Engineer: The target is acyl-ACP thioesterase, possibly just one domain of it: MPKRDEGALAQRATYKAFHMVSTRWADNDQYGHINNAKFYEFVDSAVNAHLLIANALTESIGLVVDSGCRYTSSLKFPDVIEVGIKVDAIGTSSVTYGFAVFKRSVDVPAAIGHFVHVYVDAETRRPKPLPARLRSVVENLRAG

The starting nanobody, numbered sequentially along its chain, is: EVQLVESGGGLVQAGGSLRLSCVASGIILDGRFLAWYRQPPGNERDWVATILFNLTNYADSVKGRFTVSRDNAKNTLYLQMNSLEPEDTATYYCWDKLTLIWGQGTLVTVSS

Predicted starting complex, target first:
């Protein structure tokens, strides 16, 4: 059962939306490669850009409460990155995103992973039920 | 030791304009999810505007009057506020999503 998910997770067709993220000179570490911590920033940016374009972030903001990522190749400035996203689960206040990070024009992902956002009030950080627009947008990203 | 420091607040007549600045240290603002919030006297903090890359979004109450922008060379976030109304009176805060850090706030008072 688990192996089917991993094989499919490497395919671009598995993801419902793609967002380009430009790398920056400051993203490279002292060895000329992008630090693994930066991958989470790229994916968070791609998800937030998708939701912001859809006007889905007016009432709440998603905070990462869990994540995991498997890396298969390195990235560096000035690589252009495409982040594929999909939604694997939707809770009352949470959304589980699946993602893959691709170097542009390369079909094999550099990283595959997941992100769990809990949607909260920005000031209090307390969870809130997903607003209707946010729920609609993430429903359109469900894998299937 | 990330710091966000707002400035540019003050007393202004209704119909006037102000530009707020939020200078960051300890982080580079380029490409970050940044927002302005405001807290009217005796009320909760309300969302005003968001910027991520070149994408912006605004609360309905400020659309067409306020503009958020970023100057990467100065590592500074701006809020240009035009056609100010007494209801815009509030302490304005900048906020960085990744670090969850708030600035100290700058008070804007709009007199009628």
């Amino acid at each position: 059962m688990p192996k089917r998910d991993e094989g499919a997770l490497a395919q671009r067709a598995t993801y419902k939306a793609f967002h380009m993220v430009s790398t920056r000179w400051a993203d490279n570490d002292q060895y000329g490669h992008i630090n693994n911590a930066k991958f989470y920033e790229f994916v968070d940016s791609a998800v937030n850009a998708h939701l912001l374009i859809a006007n889905a972030l007016t009432e709440s903001i998603g905070l990462v409460v869990d994540s995991g990522c498997r890396y298969t190749s390195s990235l560096k400035f000035p690589d252009v990155i495409e982040v594929g996203i999909k939604v694997d689960a939707i809770g009352t206040s949470s959304v589980t995103y699946g993602f893959a990070v691709f170097k542009r024009s390369v079909d094999v992902p550099a990283a595959i992973g997941h992100f769990v956002h809990v949607y909260v009030d920005a000031e209090t950080r307390r969870p809130k039920p997903l607003p209707a627009r946010l729920r609609s947008v993430v429903e359109n990203l469900r894998a299937g | 030791e990330v710091q966000l420091v707002e400035s540019g607040g003050g007393l202004v007549q209704a119909g006037g304009s102000l530009r707020l600045s939020c200078v960051a240290s300890g982080i580079i603002l380029d490409g970050r999810f940044l927002a302005w919030y405001r807290q009217p006297p005796g009320n909760e903090r309300d969302w005003v505007a968001t910027i991520l890359f070149n994408l912006t979004n605004y609360a309905d109450s400020v659309k067409g009057r306020f503009t958020v922008s970023r100057d990467n060379a100065k590592n500074t976030l701006y809020l240009q506020m035009n056609s100010l109304e007494p209801e815009d009176t509030a302490t304005y805060y900048c906020w960085d999503k990744l670090t969850l850090i708030w600035g100290q706030g700058t008070l804007v008072t709009v007199s009628s």

Analyst: All structures and binding outcomes here are computer predictions, not measurements.

Engineer: How does L34T/K97R/L100W compare with the start?

Analyst: It is predicted to improve binding and becomes the current lead. In CDR3, Leu100 lay against the target's Arg125 and hydrogen-bonded to it through the backbone. The larger Trp100 spreads across the target's Ile61, Leu63, Val120, Ala122 and Arg125, and bonds to Ala122's backbone instead. Arg97 retains lysine's salt bridge to the target's Asp44, packing against Ile61 and hydrogen bond to Gly62's backbone. CDR1 position 34 has no stable contact either way. Covering that largely hydrophobic patch plausibly helps, but the mutations arrive together.

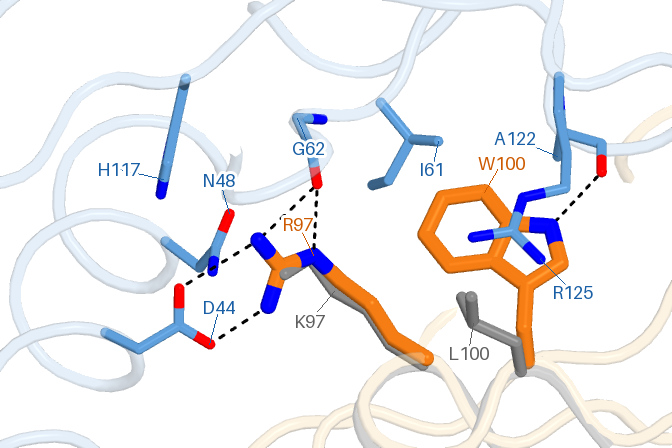
K97R and L100W near the target's Asp44, Ile61 and Arg125, with old side chains gray, new ones orange and target residues blue. Here and below, any dashes link polar atoms that lie close in one sampled model; only those that persist from model to model count as bonds in the text.

Engineer: What about L52Y/R97Q/L98Y?

Analyst: It comes out far behind in the prediction, with no reliable placement on the target. In the lead, CDR2's Leu52 rests against the target's helical Asn48, Ala49 and Leu52, while the binder's Leu98 grazes the target's Glu41. Tyrosine might crowd the helix, and neutral Gln97 cannot form a salt bridge; either could contribute.

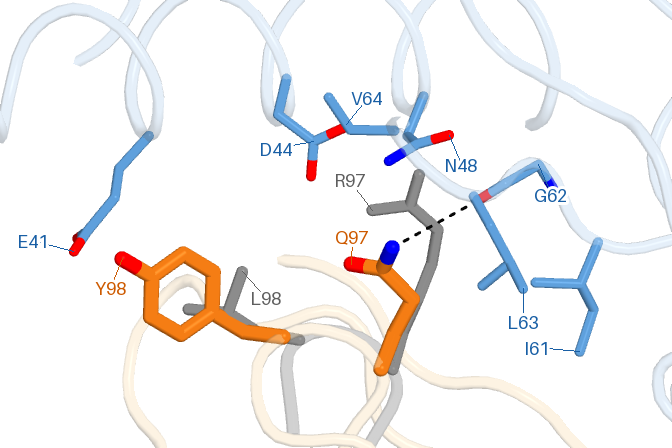
R97Q and L98Y near the target's Glu41, Asp44 and Ile61.

Engineer: And R97K alone?

Analyst: Predicted binding is essentially unchanged, so Arg97 stays. Lysine makes the same contacts with the target's Asp44, Ile61 and Gly62, and also touches Asn48. Small gains elsewhere, such as the binder's Gly31 backbone bonding to the target's Ser45, bring no clear advantage. Either long, positive side chain seems to serve, suggesting that the earlier gain comes from Trp100, Thr34 or both.

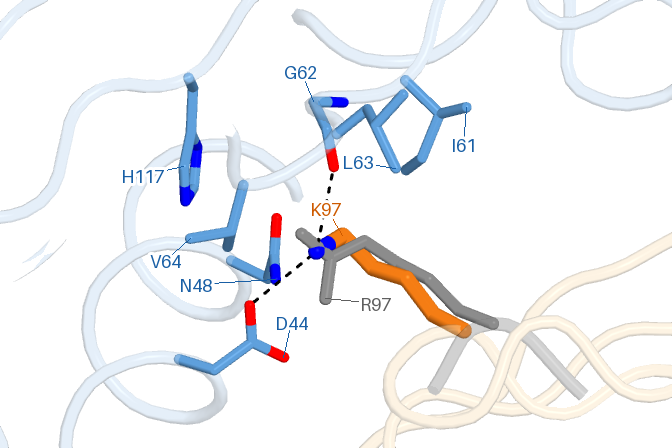
R97K beside the target's Asp44, Asn48, Ile61 and Gly62.

Engineer: How does L55F/N57Y/R97G fare?

Analyst: By the model, it is much less likely to bind, and its position is uncertain. The lead's CDR2 sets Leu55 against the target's Ala49 and Ile53, and Asn57 hydrogen-bonds to the target's Asn55. Aromatic rings may fit poorly there, while Gly97 removes the charged side chain altogether.

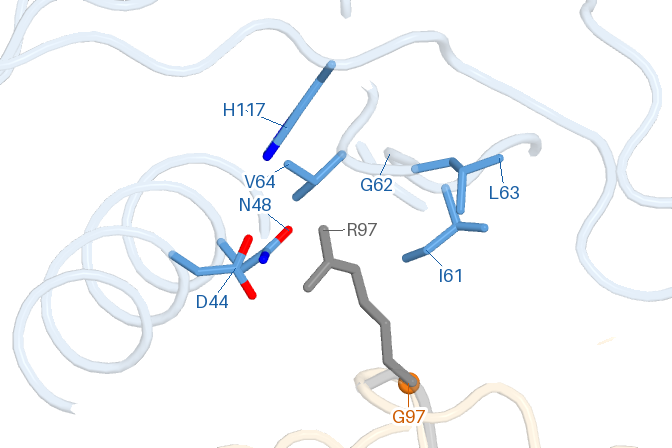
R97G overlaid on the lead's pose, near the target's Asp44 and Gly62.

Engineer: What happens with I28S/R97S?

Analyst: The pair is predicted to weaken binding sharply, and no dependable complex emerges. CDR1's Ile28 only brushes the target's Arg24, so I suspect Ser97 more: it is short and uncharged, a poor partner for the target's Asp44.

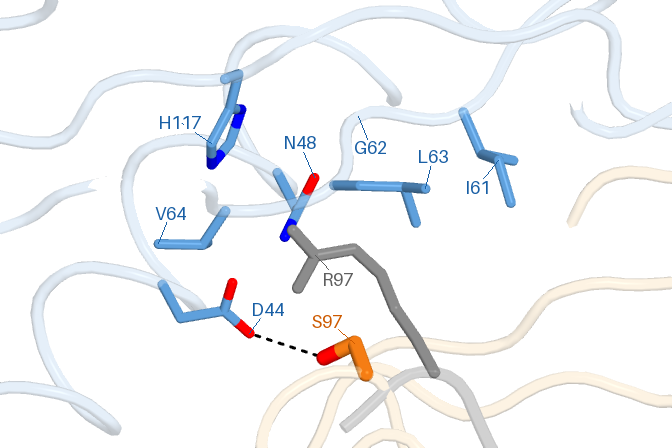
R97S near the target's Asp44, Ile61 and Gly62.

Engineer: What does W95F/L98R do?

Analyst: It comes out ahead in the prediction, and both CDR3 mutations carry forward. Where Leu98 hardly reached the target's Glu41, Arg98 lies against it and forms a salt bridge. Phe95 touches the target's Ile61 and Ala122 more lightly than tryptophan did, and the binder's Trp100 stops packing against Ala122. A second positive charge facing this acidic helix is an appealing explanation, though neither mutation is tested alone.

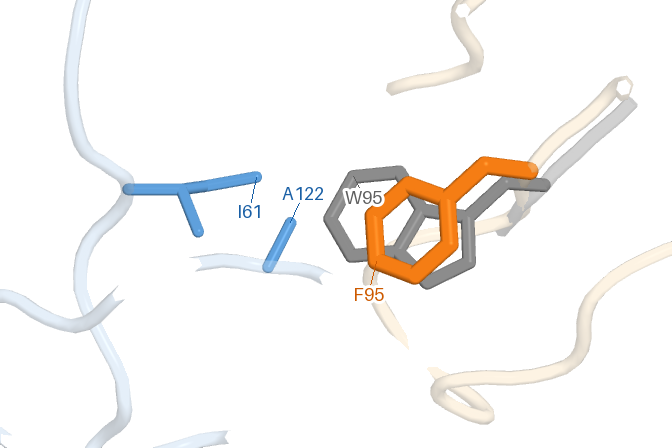
W95F beside the target's Ile61 and Ala122.

Engineer: And R97N on that lead?

Analyst: It is predicted to impair binding severely, leaving no trustworthy pose. This isolates the binder's position 97. Asparagine can hydrogen-bond, but it lacks the charge to pair with the target's Asp44 and probably the reach to span Ile61 and Gly62.

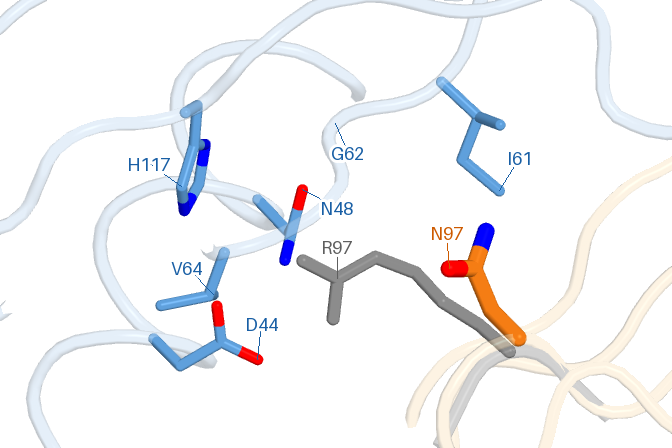
R97N overlaid on the lead's pose, near the target's Asp44 and Ile61.

Engineer: Where does F33R/F53Y land?

Analyst: Far behind the current lead in the prediction, without a settled binding position. CDR1's Phe33 nestles among the target's Asn48, Leu52, Leu57 and Ile61, where burying a charge would likely be costly. CDR2's Phe53 lies against the target's Ser45, and the effect of its added hydroxyl cannot be separated out.

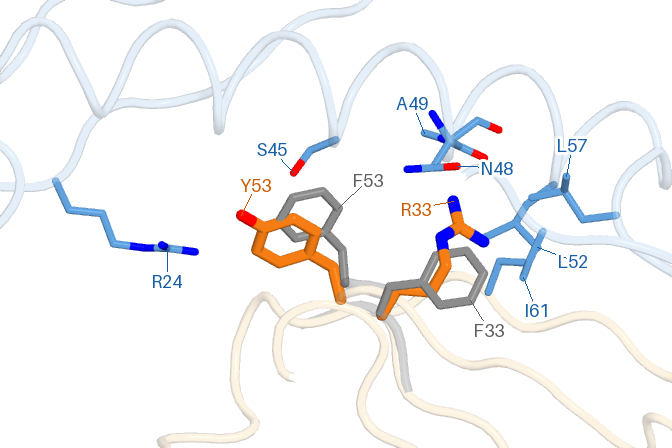
F33R and F53Y overlaid on the lead's pose, near the target's Ser45, Leu57 and Ile61.

Engineer: How about R97K/R98N/W100M?

Analyst: The model finds it far less likely to bind and cannot place it reliably. Lys97 was tolerated earlier, which points toward the other mutations. Asn98 gives up the charge facing the target's Glu41, and flexible Met100 lacks the broad ring that covers the target's Ile61, Leu63 and Val120.

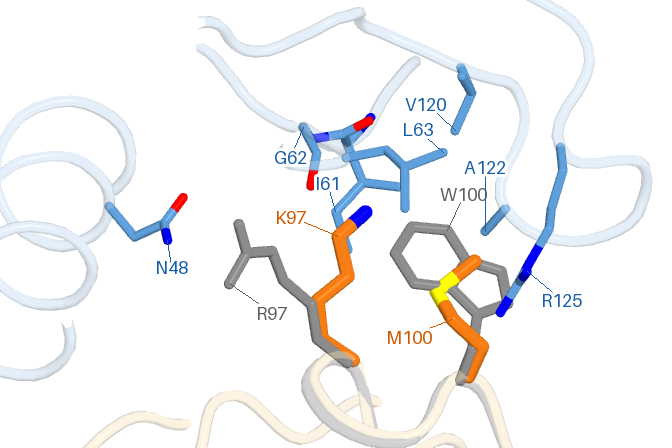
R97K and W100M overlaid on the lead's pose, near the target's Ile61, Leu63 and Val120.

Engineer: What about F53L alone?

Analyst: It is predicted to strengthen binding and takes over as the current lead. Phe53 touched the target's Ser45, whereas Leu53 has no lasting target contact. Meanwhile, the target's Leu52 gains packing from the binder's Asn57 and loses it from the binder's Leu52. CDR2 may settle differently, but the contacts do not really explain the gain.

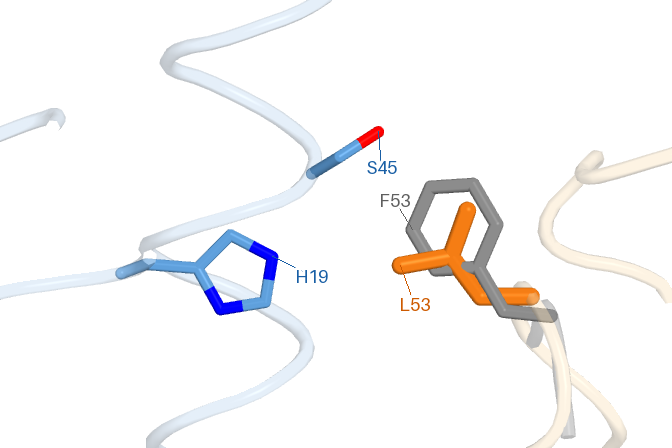
F53L near the target's His19 and Ser45.

Engineer: And R97P/W100F?

Analyst: Predicted binding is much weaker, with no credible pose. Pro97 removes the charge facing the target's Asp44 and may distort CDR3. Phe100 remains aromatic, but lacks tryptophan's ring NH, a possible donor to the backbone of the target's Ala122. Their separate costs are unknown.

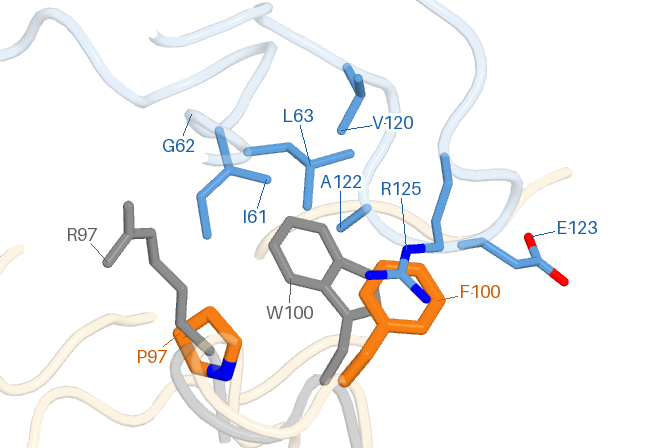
R97P and W100F overlaid on the lead's pose, near the target's Ile61, Ala122 and Arg125.

Engineer: How does L53Y/N57T/R97A compare?

Analyst: It trails the current lead badly in the prediction, and its placement is unresolved. Tyr53 restores a ring where leucine was preferred to phenylalanine. Shorter Thr57 may miss asparagine's hydrogen bonds to the target's Asn55 and Leu52 backbone, and Ala97 cannot bridge to the target's Asp44.

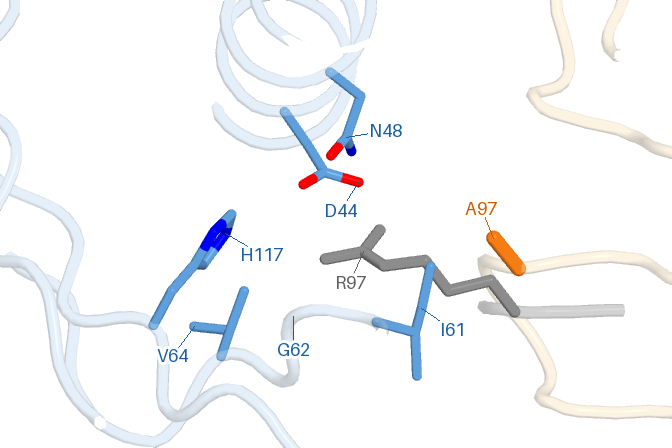
R97A near the target's Asp44, Ile61 and Gly62.

Engineer: What if R97A is the only mutation?

Analyst: That too is predicted to impair binding greatly, again without a reliable complex. A methyl group cannot supply arginine's charge or reach toward the target's Asp44 and Gly62. This mutation could account for the previous result by itself, so that candidate says little about Tyr53 or Thr57.

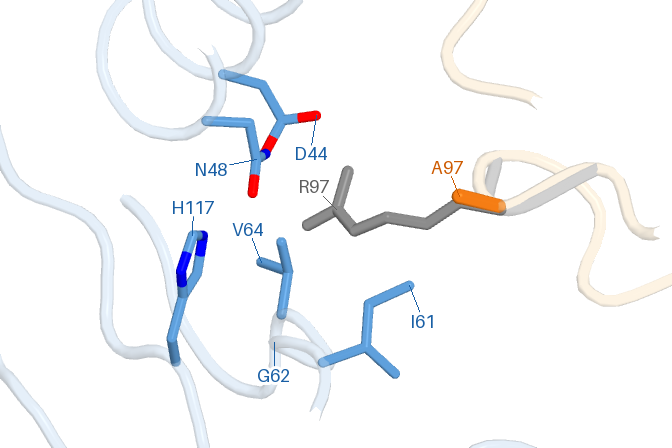
R97A overlaid on the lead's pose, near the target's Asp44 and Gly62.

Engineer: What does T50Y/L52F/R98H give?

Analyst: A candidate much less likely to bind, by the model, with no well-defined pose. In CDR2, Thr50 meets the target's Leu52, and the binder's Leu52 meets the target's Asn48 and Ala49. Rings at both positions might crowd that helix. Histidine, mostly uncharged at neutral pH, is also a doubtful partner for the target's Glu41.

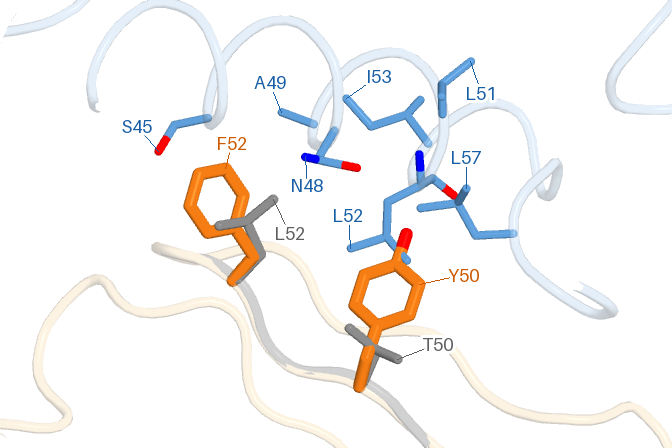
T50Y and L52F overlaid on the lead's pose, near the target's Asn48, Ala49 and Leu52.

Engineer: And F33I/L52E?

Analyst: It comes out far behind in the prediction and finds no convincing position. Ile33 stays hydrophobic but may not fill phenylalanine's space against the target's Asn48, Leu57 and Ile61. Glu52 puts a negative charge where leucine packed against the target's Asn48 and Ala49. Either could be responsible.

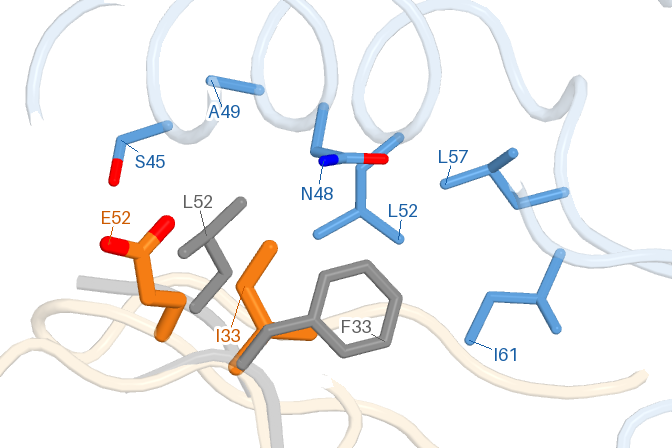
F33I and L52E overlaid on the lead's pose, near the target's Asn48, Ala49 and Ile61.

Engineer: How does L55G/R97Y do?

Analyst: It is predicted to weaken binding greatly, and the pose is unreliable. Gly55 removes the side chain that covers the target's Ala49 and Ile53. Tyr97 is large but neutral, so it cannot replace the salt bridge to the target's Asp44.

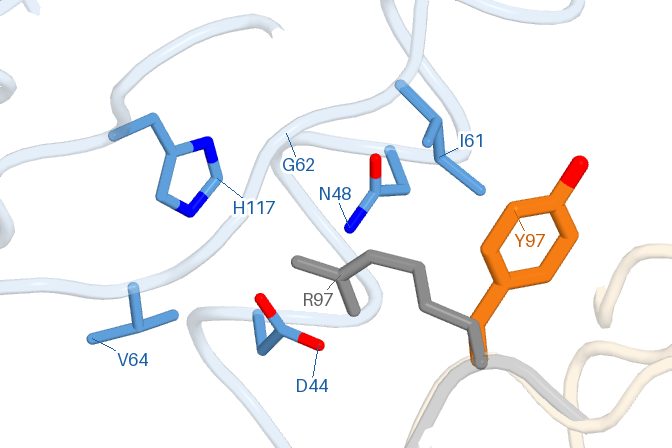
R97Y overlaid on the lead's pose, near the target's Asp44, Ile61 and Gly62.

Engineer: Which design is best overall?

Analyst: The one carrying L34T/F53L/W95F/K97R/L98R/L100W, which comes out far ahead of the start in the prediction and has a confidently modelled interface: EVQLVESGGGLVQAGGSLRLSCVASGIILDGRFTAWYRQPPGNERDWVATILLNLTNYADSVKGRFTVSRDNAKNTLYLQMNSLEPEDTATYYCFDRRTWIWGQGTLVTVSS

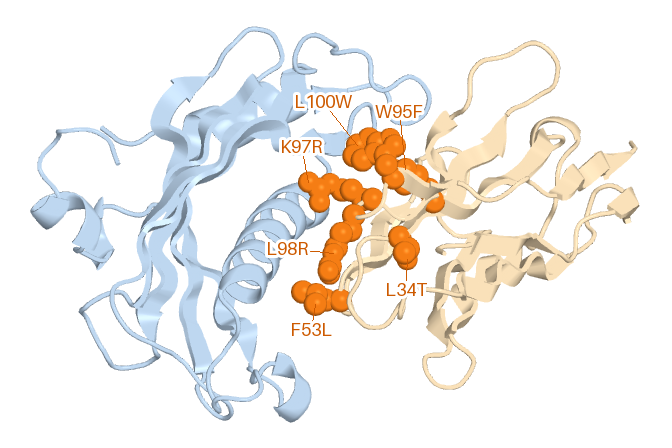
The final complex, with the target pale blue, the binder pale orange and side chains that differ from the start as orange spheres.

Engineer: So what does this target want from a binder?

Analyst: Most clearly, the predictions favor a long, positive side chain at binder position 97, arginine or lysine, reaching the target's Asp44 and Gly62 backbone. With evidence from combined mutations only, they also favor Arg98 opposite the target's Glu41 and Trp100 over its Ile61, Leu63 and Val120.

The binder's Phe33, Leu52 and Leu55 supply hydrophobic packing along the target's Asn48-to-Ile61 stretch, supported by compact Thr50 and hydrogen-bonding Asn57. Leucine is preferred to phenylalanine at binder position 53. Framework residues contribute too, including Arg45 pairing with the target's Glu123, though none is varied.

Above all, the predictions argue for avoiding a neutral residue at binder position 97. More tentatively, they disfavor charges at 33 or 52, bulky rings at 50, 52, 55 or 57, and smaller side chains at 100.